Target, an anti-anti-sigma factor from Cellulomonas: MPPATPSDHRGPAGEVTTRTGTSDGIVVVLTGEVDAGLQPQMDAALDAVVRSGGAGGLVVDAEELTYIDSVGVSFLLRLREHTGGGRLTVLGTPPRVRTLLDLIGVTSRFDLHDRI

Starting nanobody, numbered sequentially along the chain: QVQLVESGGGSVQAGGSLRLSCAASGNTGGIFAMGWFRQGPGKEREGVASIFLRAGATYYTDSVKGRFTISQDNAKNTIYLQMNSLKPEDTAMYFCAGARRRPDDDSPNKIEPYWGRGTQVTVSS

Structure prediction before any mutation:
């Protein structure tokens, strides 16, 4: 049986990484298509956030993010748990991601900043 | 091109239950998430519950956790909201919403939102 056609379009390989910001916090960087295929990278990023203590210094950089699915949304919500009850700041939020978060009713948990 | 039709609203005494349905029709092939919003008297519309149709992941606003359950029947393109232990503050117009991925224009990751007309839920003390 042939494999699924390319019309499923996972797109260019995505990436989830972390870096230390100029403050004491962590920046989680989302690039490309963030989905279940990146689960190991998401787990590693969450682990880094947990180790750092996270709250008050956690930011998501979504400037290069192109796609996110339910696994990616769950990842964002898990990161939000480490903001000390505050909203998770997301920089460079694609319009598609803002629309998705609005439509599933979780936008109040985020401080969404648009792309420049 | 997508129509969302809510049903199941009505009046009930506090502590009672209602089940809302939202059926999607038309060009439904790209719908990947659906949910319920509500707008009470003098309040802003707020998200209540939502579901990613393929993965089955669900989200609830805090005030309804443990009382409301969202579910789906993909064969009928329908979601449900089972509302138990209803309180007067649950009184609102309840709207179904859907998110459709439309890959056929020059912005292939574009999401199209769809809204139903709403169904009234009234909970009396």
């Amino acid at each position: 049986m042939p494999p699924a056609t390319p019309s499923d379009h996972r797109g260019p390989a995505g990436e989830v990484t972390t870096r230390t910001g100029t403050s004491d916090g962590i920046v989680v960087v989302l690039t490309g298509e963030v989905d279940a295929g990146l689960q190991p990278q998401m787990d590693a990023a969450l682990d880094a956030v947990v180790r750092s203590g996270g709250a008050g210094g956690l930011v998501v950089d979504a400037e290069e993010l192109t796609y996110i699915d339910s696994v990616g949304v769950s990842f964002l919500l898990r990161l939000r748990e480490h903001t000390g009850g505050g909203r998770l700041t997301v920089l460079g939020t694609p319009p598609r991601v803002r629309t998705l978060l609005d439509l599933i009713g979780v936008t109040s948990r985020f401080d969404l900043h648009d792309r420049i | 091109q997508v129509q969302l039709v809510e049903s199941g609203g009505g009046s009930v005494q506090a502590g009672g239950s209602l089940r809302l349905s939202c059926a999607a029709s038309g060009n439904t092939g790209g719908i990947f998430a659906m949910g319920w919003f509500r707008q009470g008297p003098g309040k802003e519309r707020e998200g209540v519950a939502s579901i990613f149709l393929r993965a089955g992941a669900t989200y609830y606003t805090d005030s309804v956790k443990g009382r409301f359950t969202i579910s789906q029947d993909n064969a009928k393109n329908t979601i449900y909201l089972q509302m138990n232990s209803l309180k007067p503050e649950d009184t609102a117009m309840y709207f179904c919403a859907g998110a459709r991925r439309r890959p056929d224009d020059d912005s292939p990751n574009k999401i199209e939102p769809y809204w139903g007309r709403g169904t009234q839920v009234t909970v009396s003390s």

All structures and binding effects here are model predictions, and experiments might show something different.

## Candidate 1: S50K, A55L and R101K

For S50K, A55L and R101K, the predicted call was binding sharply down from the starting design, which remained the template. The binder's S50, in CDR2, had rested against target I104 and hydrogen-bonded to its backbone. Nearby A55 had grazed target S70, while R101 in CDR3 had lain against target Y67 and hydrogen-bonded to it. The candidate could not be placed reliably, so its new contacts were unknown. A long, charged lysine may have fitted poorly beside I104, but no edit could be blamed alone.

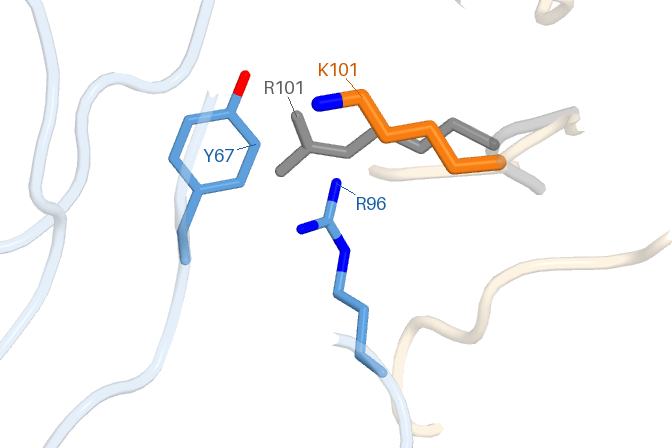
R101K near target Y67 and R96, overlaid on the earlier pose, with the old side chain gray, the new one orange and target residues blue. In every panel, a dashed line is a polar contact in that particular model; the text follows the consensus of the predictions, so the two can differ.

## Candidate 2: A33L and R101K

Following A33L and R101K, the target was predicted to be bound better than by the template. In CDR1, alanine had scarcely reached target I104, whereas leucine settled against both L103 and I104, hydrophobic neighbors on a target helix. The binder's K101 lost the arginine's hydrogen bond and only brushed target Y67. Added nonpolar contact at position 33 was therefore the likelier source of the gain, although it was not isolated. Both edits entered the template.

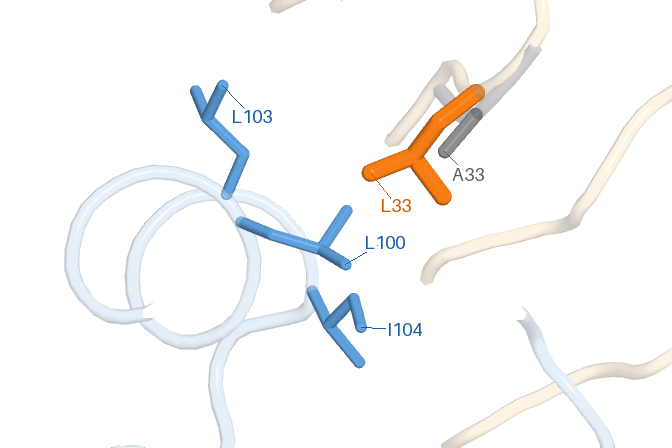
A33L beside target L100, L103 and I104.

## Candidate 3: S50M and A55L

The S50M and A55L variant, set against the template, was a far weaker binder in the prediction and was dropped. No dependable pose emerged. Methionine lacks the hydroxyl with which the binder's S50 could bond to the backbone of target I104, and leucine added nonpolar bulk near polar target S70. Since uncharged methionine fared as lysine had, size may have mattered at position 50, but A55L accompanied both and could equally have been responsible.

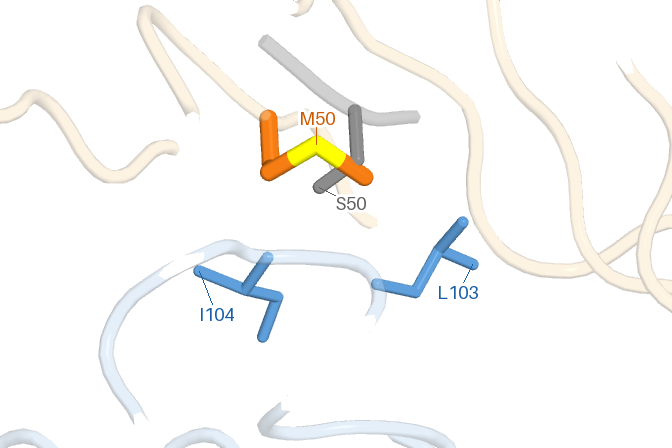
S50M beside target L103 and I104.

## Candidate 4: F52S and N109T

Following F52S and N109T, the binder was expected to hold the target much less tightly, and the template stood. The CDR2 ring of F52 had covered target S70, L100 and I104, while N109 in CDR3 had leaned on target Y67. The candidate's placement was uncertain. Exchanging a broad aromatic ring for serine plausibly left hydrophobic target surface uncovered, though the branched threonine may also have contributed.

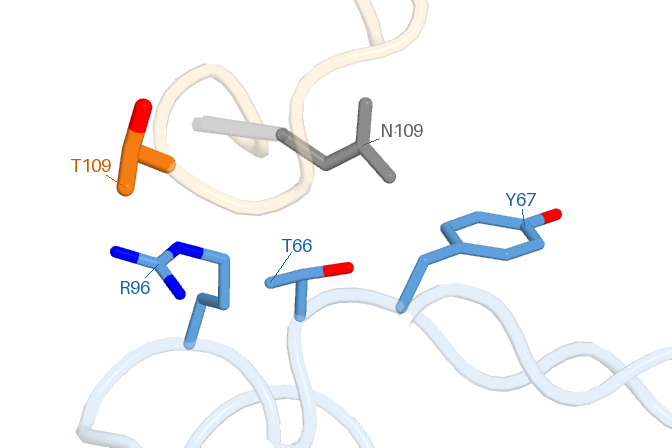
N109T near target T66, Y67 and R96, overlaid on the earlier pose.

## Candidate 5: Y59S, P108E and N109Y

For Y59S, P108E and N109Y, the computed call was binding steeply down, and none was kept. The binder's Y59, in CDR2, had lain against target V73, L77 and I104 while hydrogen-bonding to S74 and the backbone of S70. In CDR3, P108 had met target R96, and N109 had met target Y67. No trustworthy pose showed what replaced these contacts. Serine keeps a hydroxyl but lacks tyrosine's reach and ring, and losing the proline may also have loosened the loop.

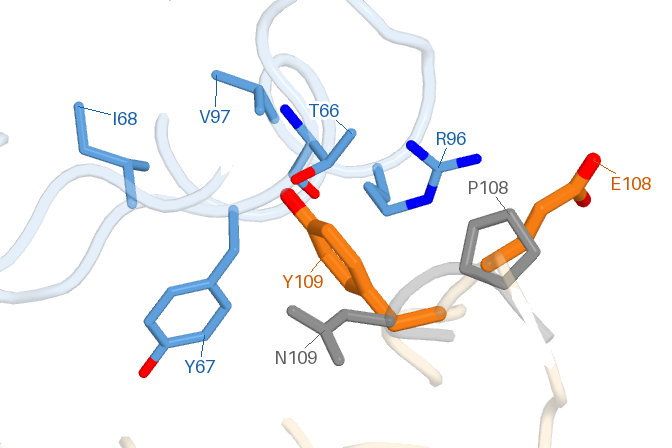
N109Y and P108E near target T66, Y67 and R96, overlaid on the earlier pose.

## Candidate 6: F32Y, F52L and P113L

Following F32Y, F52L and P113L, the target was predicted to be bound far worse than by the template, which was retained. All three binder positions had faced the same hydrophobic stretch of the target: F32 at L100, F52 at L100 and I104 as well as S70, and P113 at L103. The variant found no convincing position. Its replacements were largely nonpolar too, which suggested that shape mattered here along with hydrophobicity.

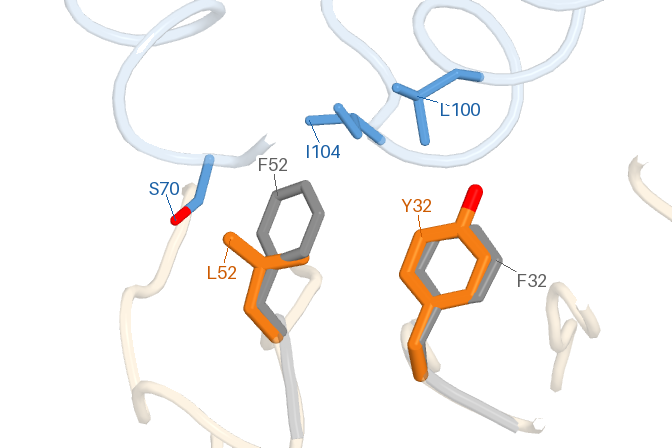
F52L and F32Y near target S70, L100 and I104, overlaid on the earlier pose.

## Candidate 7: S50L and Y59S

The S50L and Y59S variant was modelled as a much weaker binder than the template and was set aside. Both binder positions had touched target I104 and supplied hydrogen bonds, and the new arrangement could not be established. Leucine may have crowded the space at position 50, while serine at 59 was probably too short to reach target V73 and L77. Either could have accounted for the loss.

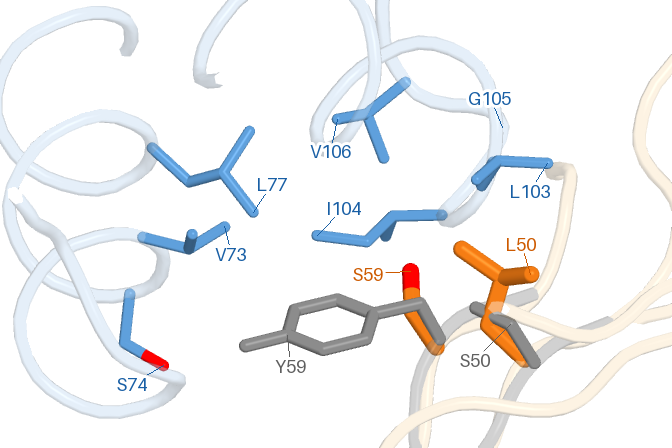
Y59S and S50L near target V73, S74, L77 and I104, overlaid on the earlier pose.

## Candidate 8: N109A and K110V

Following N109A and K110V, the binder was expected to grip the target more tightly, and both edits were carried forward. Its N109 had rested on target Y67, whereas alanine only skimmed target R96. Position 110 made no lasting contact as either lysine or valine. The backbone of the binder's P108, however, gained a hydrogen bond to target R96. The edited side chains explained little directly, so the benefit may have come from how CDR3 settled.

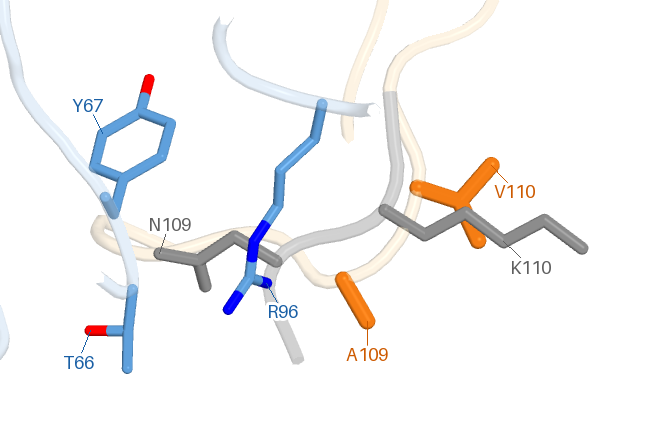
N109A and K110V near target T66, Y67 and R96.

## Candidate 9: Y59H and D106T

For Y59H and D106T, the predicted call was binding far down, leaving the template unchanged. The binder's histidine kept contact with target I104 but gave up V73, L77 and V106, along with the hydrogen bonds to S70 and S74. In CDR3, T106 lost the aspartate's faint contact with target Y67. The pose shifted, separating binder F37, F52 and P108 from target G105, L100 and Y67, respectively. Like serine, the smaller, more polar ring seemed unable to replace tyrosine, although D106T was a possible contributor.

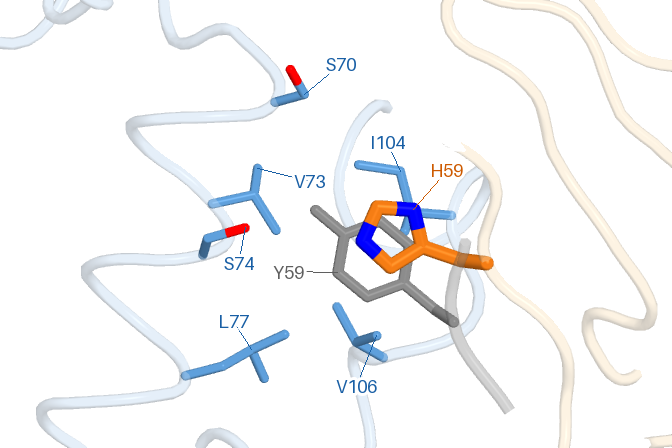
Y59H among target S70, V73, S74, L77, I104 and V106.

## Candidate 10: A99N and P113R

Following A99N and P113R, the target was computed to be bound much more weakly, and neither edit survived. Both CDR3 positions had faced target L103, A99 lightly and P113 more closely. With no reliable pose, the explanation remained an inference: an amide and a charged side chain would be costly to bury against leucine.

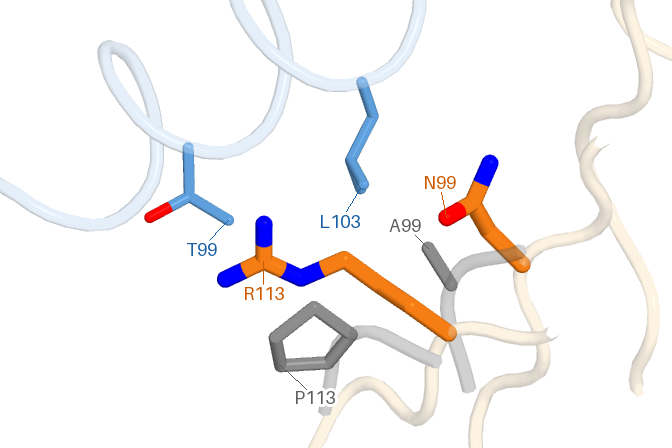
P113R and A99N near target T99 and L103.

## Candidate 11: A55D, A99L and P103R

The A55D, A99L and P103R variant was a stronger predicted binder than the template and replaced it. Where the binder's A55 had just grazed target S70, aspartate hydrogen-bonded to it. Position 99 exchanged a slight touch on target L103 for leucine packing against L100. In CDR3, P103 had made no stable contact, but arginine formed a salt bridge with E33 in a target loop.

The pose also moved. Binder F32, L33 and F37 gained contact with target Y67, L100 and D102, respectively. Meanwhile, binder F37 left target G105, F52 left L100, and S50 lost its hydrogen bond to I104. Each new side chain suited its partner chemically, but the credit could not be divided among them.

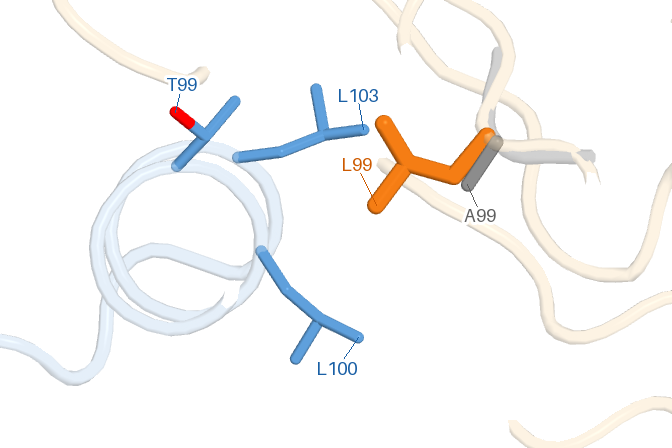
A99L near target T99, L100 and L103, with the old binder overlaid on the new pose.

## Candidate 12: F32Y and P113A

Following F32Y and P113A, the binder was expected to hold the target less tightly, so the template stayed. Its Y32 preserved phenylalanine's contacts with target Y67 and L100, reached D69 and hydrogen-bonded to the backbone of I68. Binder S50 also gained contact with target L103. However, P113 had been resting against target R96, and alanine merely brushed T99. Losing proline's contact or rigidity may have outweighed the additions.

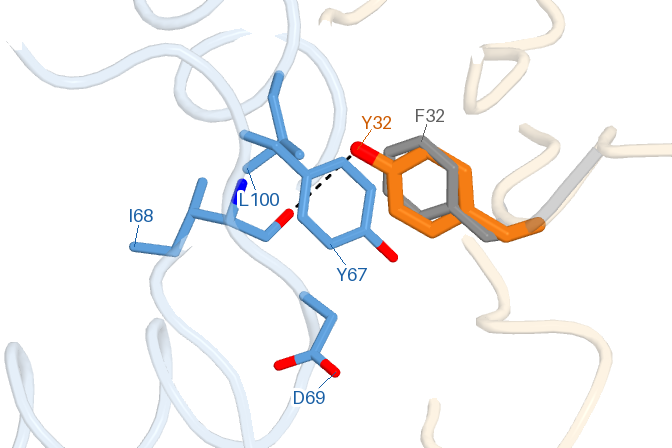
F32Y beside target Y67, I68, D69 and L100.

## Candidate 13: L99K, S107W and A109N

For L99K, S107W and A109N, the modelled call was binding heavily down, and the edits were discarded. The binder's L99 had lain against target L100, and S107 had lacked a steady partner. Its A109 had tucked against target E33, making backbone hydrogen bonds to E33 and T66. The candidate's position was unresolved. Lysine plausibly suited the hydrophobic site poorly, while asparagine or the bulky tryptophan may have disturbed the close approach of CDR3.

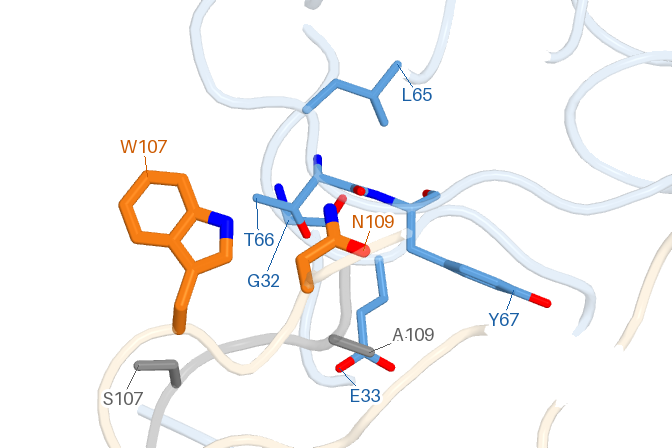
A109N and S107W near target G32, E33, T66 and Y67, overlaid on the earlier pose.

## Candidate 14: F32Y and A57I

Following F32Y and A57I, the target was predicted to be bound about as well as by the template, which was kept. The binder's Y32 again added contact with target D69 and a hydrogen bond to the I68 backbone. In CDR2, isoleucine only grazed target S70, as alanine had. Binder A109 gained contact with target Y67, while I111 met V97 and formed a backbone hydrogen bond with T66, all without a clear benefit. The comparison pointed to P113A as the liability in candidate 12, unless A57I was offsetting a cost of F32Y.

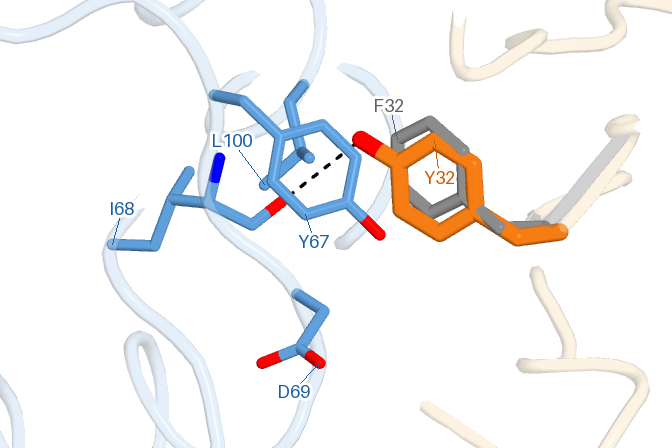
F32Y beside target Y67, I68, D69 and L100.

## Candidate 15: G35Y and S50D

The G35Y and S50D variant was a far weaker binder by prediction and was not adopted. The binder's G35, in CDR1, had lightly touched target L103, and S50 had rested on I104. No credible pose was found. Tyrosine may have been too large for a glycine's place, and aspartate would have brought charge against a hydrophobic residue.

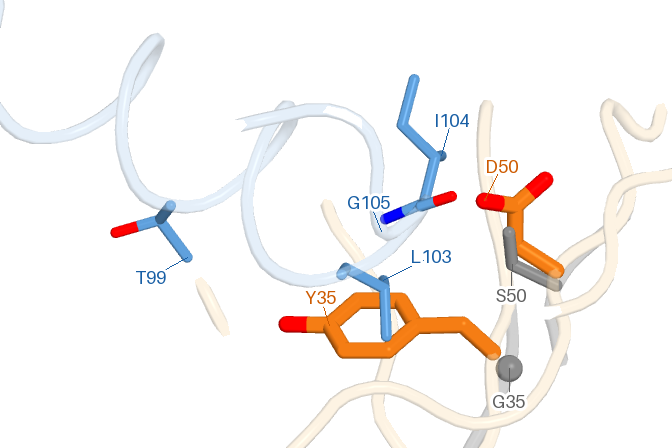
S50D and G35Y near target L103 and I104, overlaid on the earlier pose.

## What the target asked of a binder

Candidate 11 was the best design overall, carrying A33L, A55D, A99L, R101K, P103R, N109A and K110V. It had a confidently modelled interface and was predicted to bind far better than the starting nanobody.

Its sequence: QVQLVESGGGSVQAGGSLRLSCAASGNTGGIFLMGWFRQGPGKEREGVASIFLRDGATYYTDSVKGRFTISQDNAKNTIYLQMNSLKPEDTAMYFCAGLRKRRDDDSPAVIEPYWGRGTQVTVSS

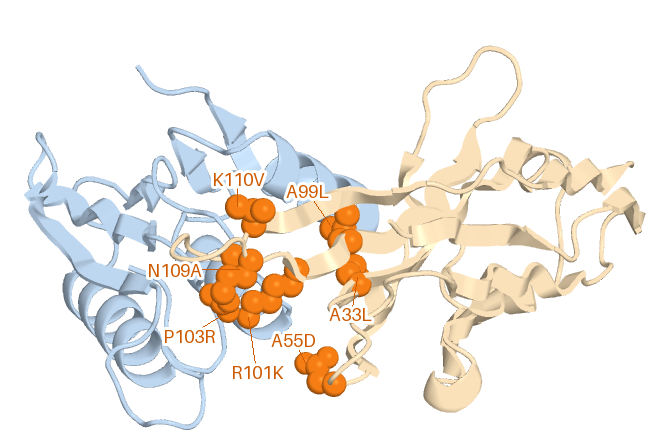
The whole final complex, with the target pale blue, the binder pale orange and side chains that differ from the start as orange spheres.

The predictions favored nonpolar cover for the target's helical L100, L103 and I104. The binder supplied it through leucines at 33 and 99 and aromatic rings at F32, F37, F52 and Y59, the last also reaching target V106. Around this core they favored matched polar partners: binder D55 for target S70, and the positive K101 and R103 for target E33. A small residue at binder position 109 appeared to let the backbone bond to target E33 and T66, while binder I111 and P113 lay against target R96.

The predictions disfavored candidates that enlarged the binder's S50 or G35, shrank F52 or Y59, put polar side chains at 99, or replaced P113. Because edits always came in groups, these cautions were inferences, firmest where several different replacements fared alike, as at positions 50, 59 and 113.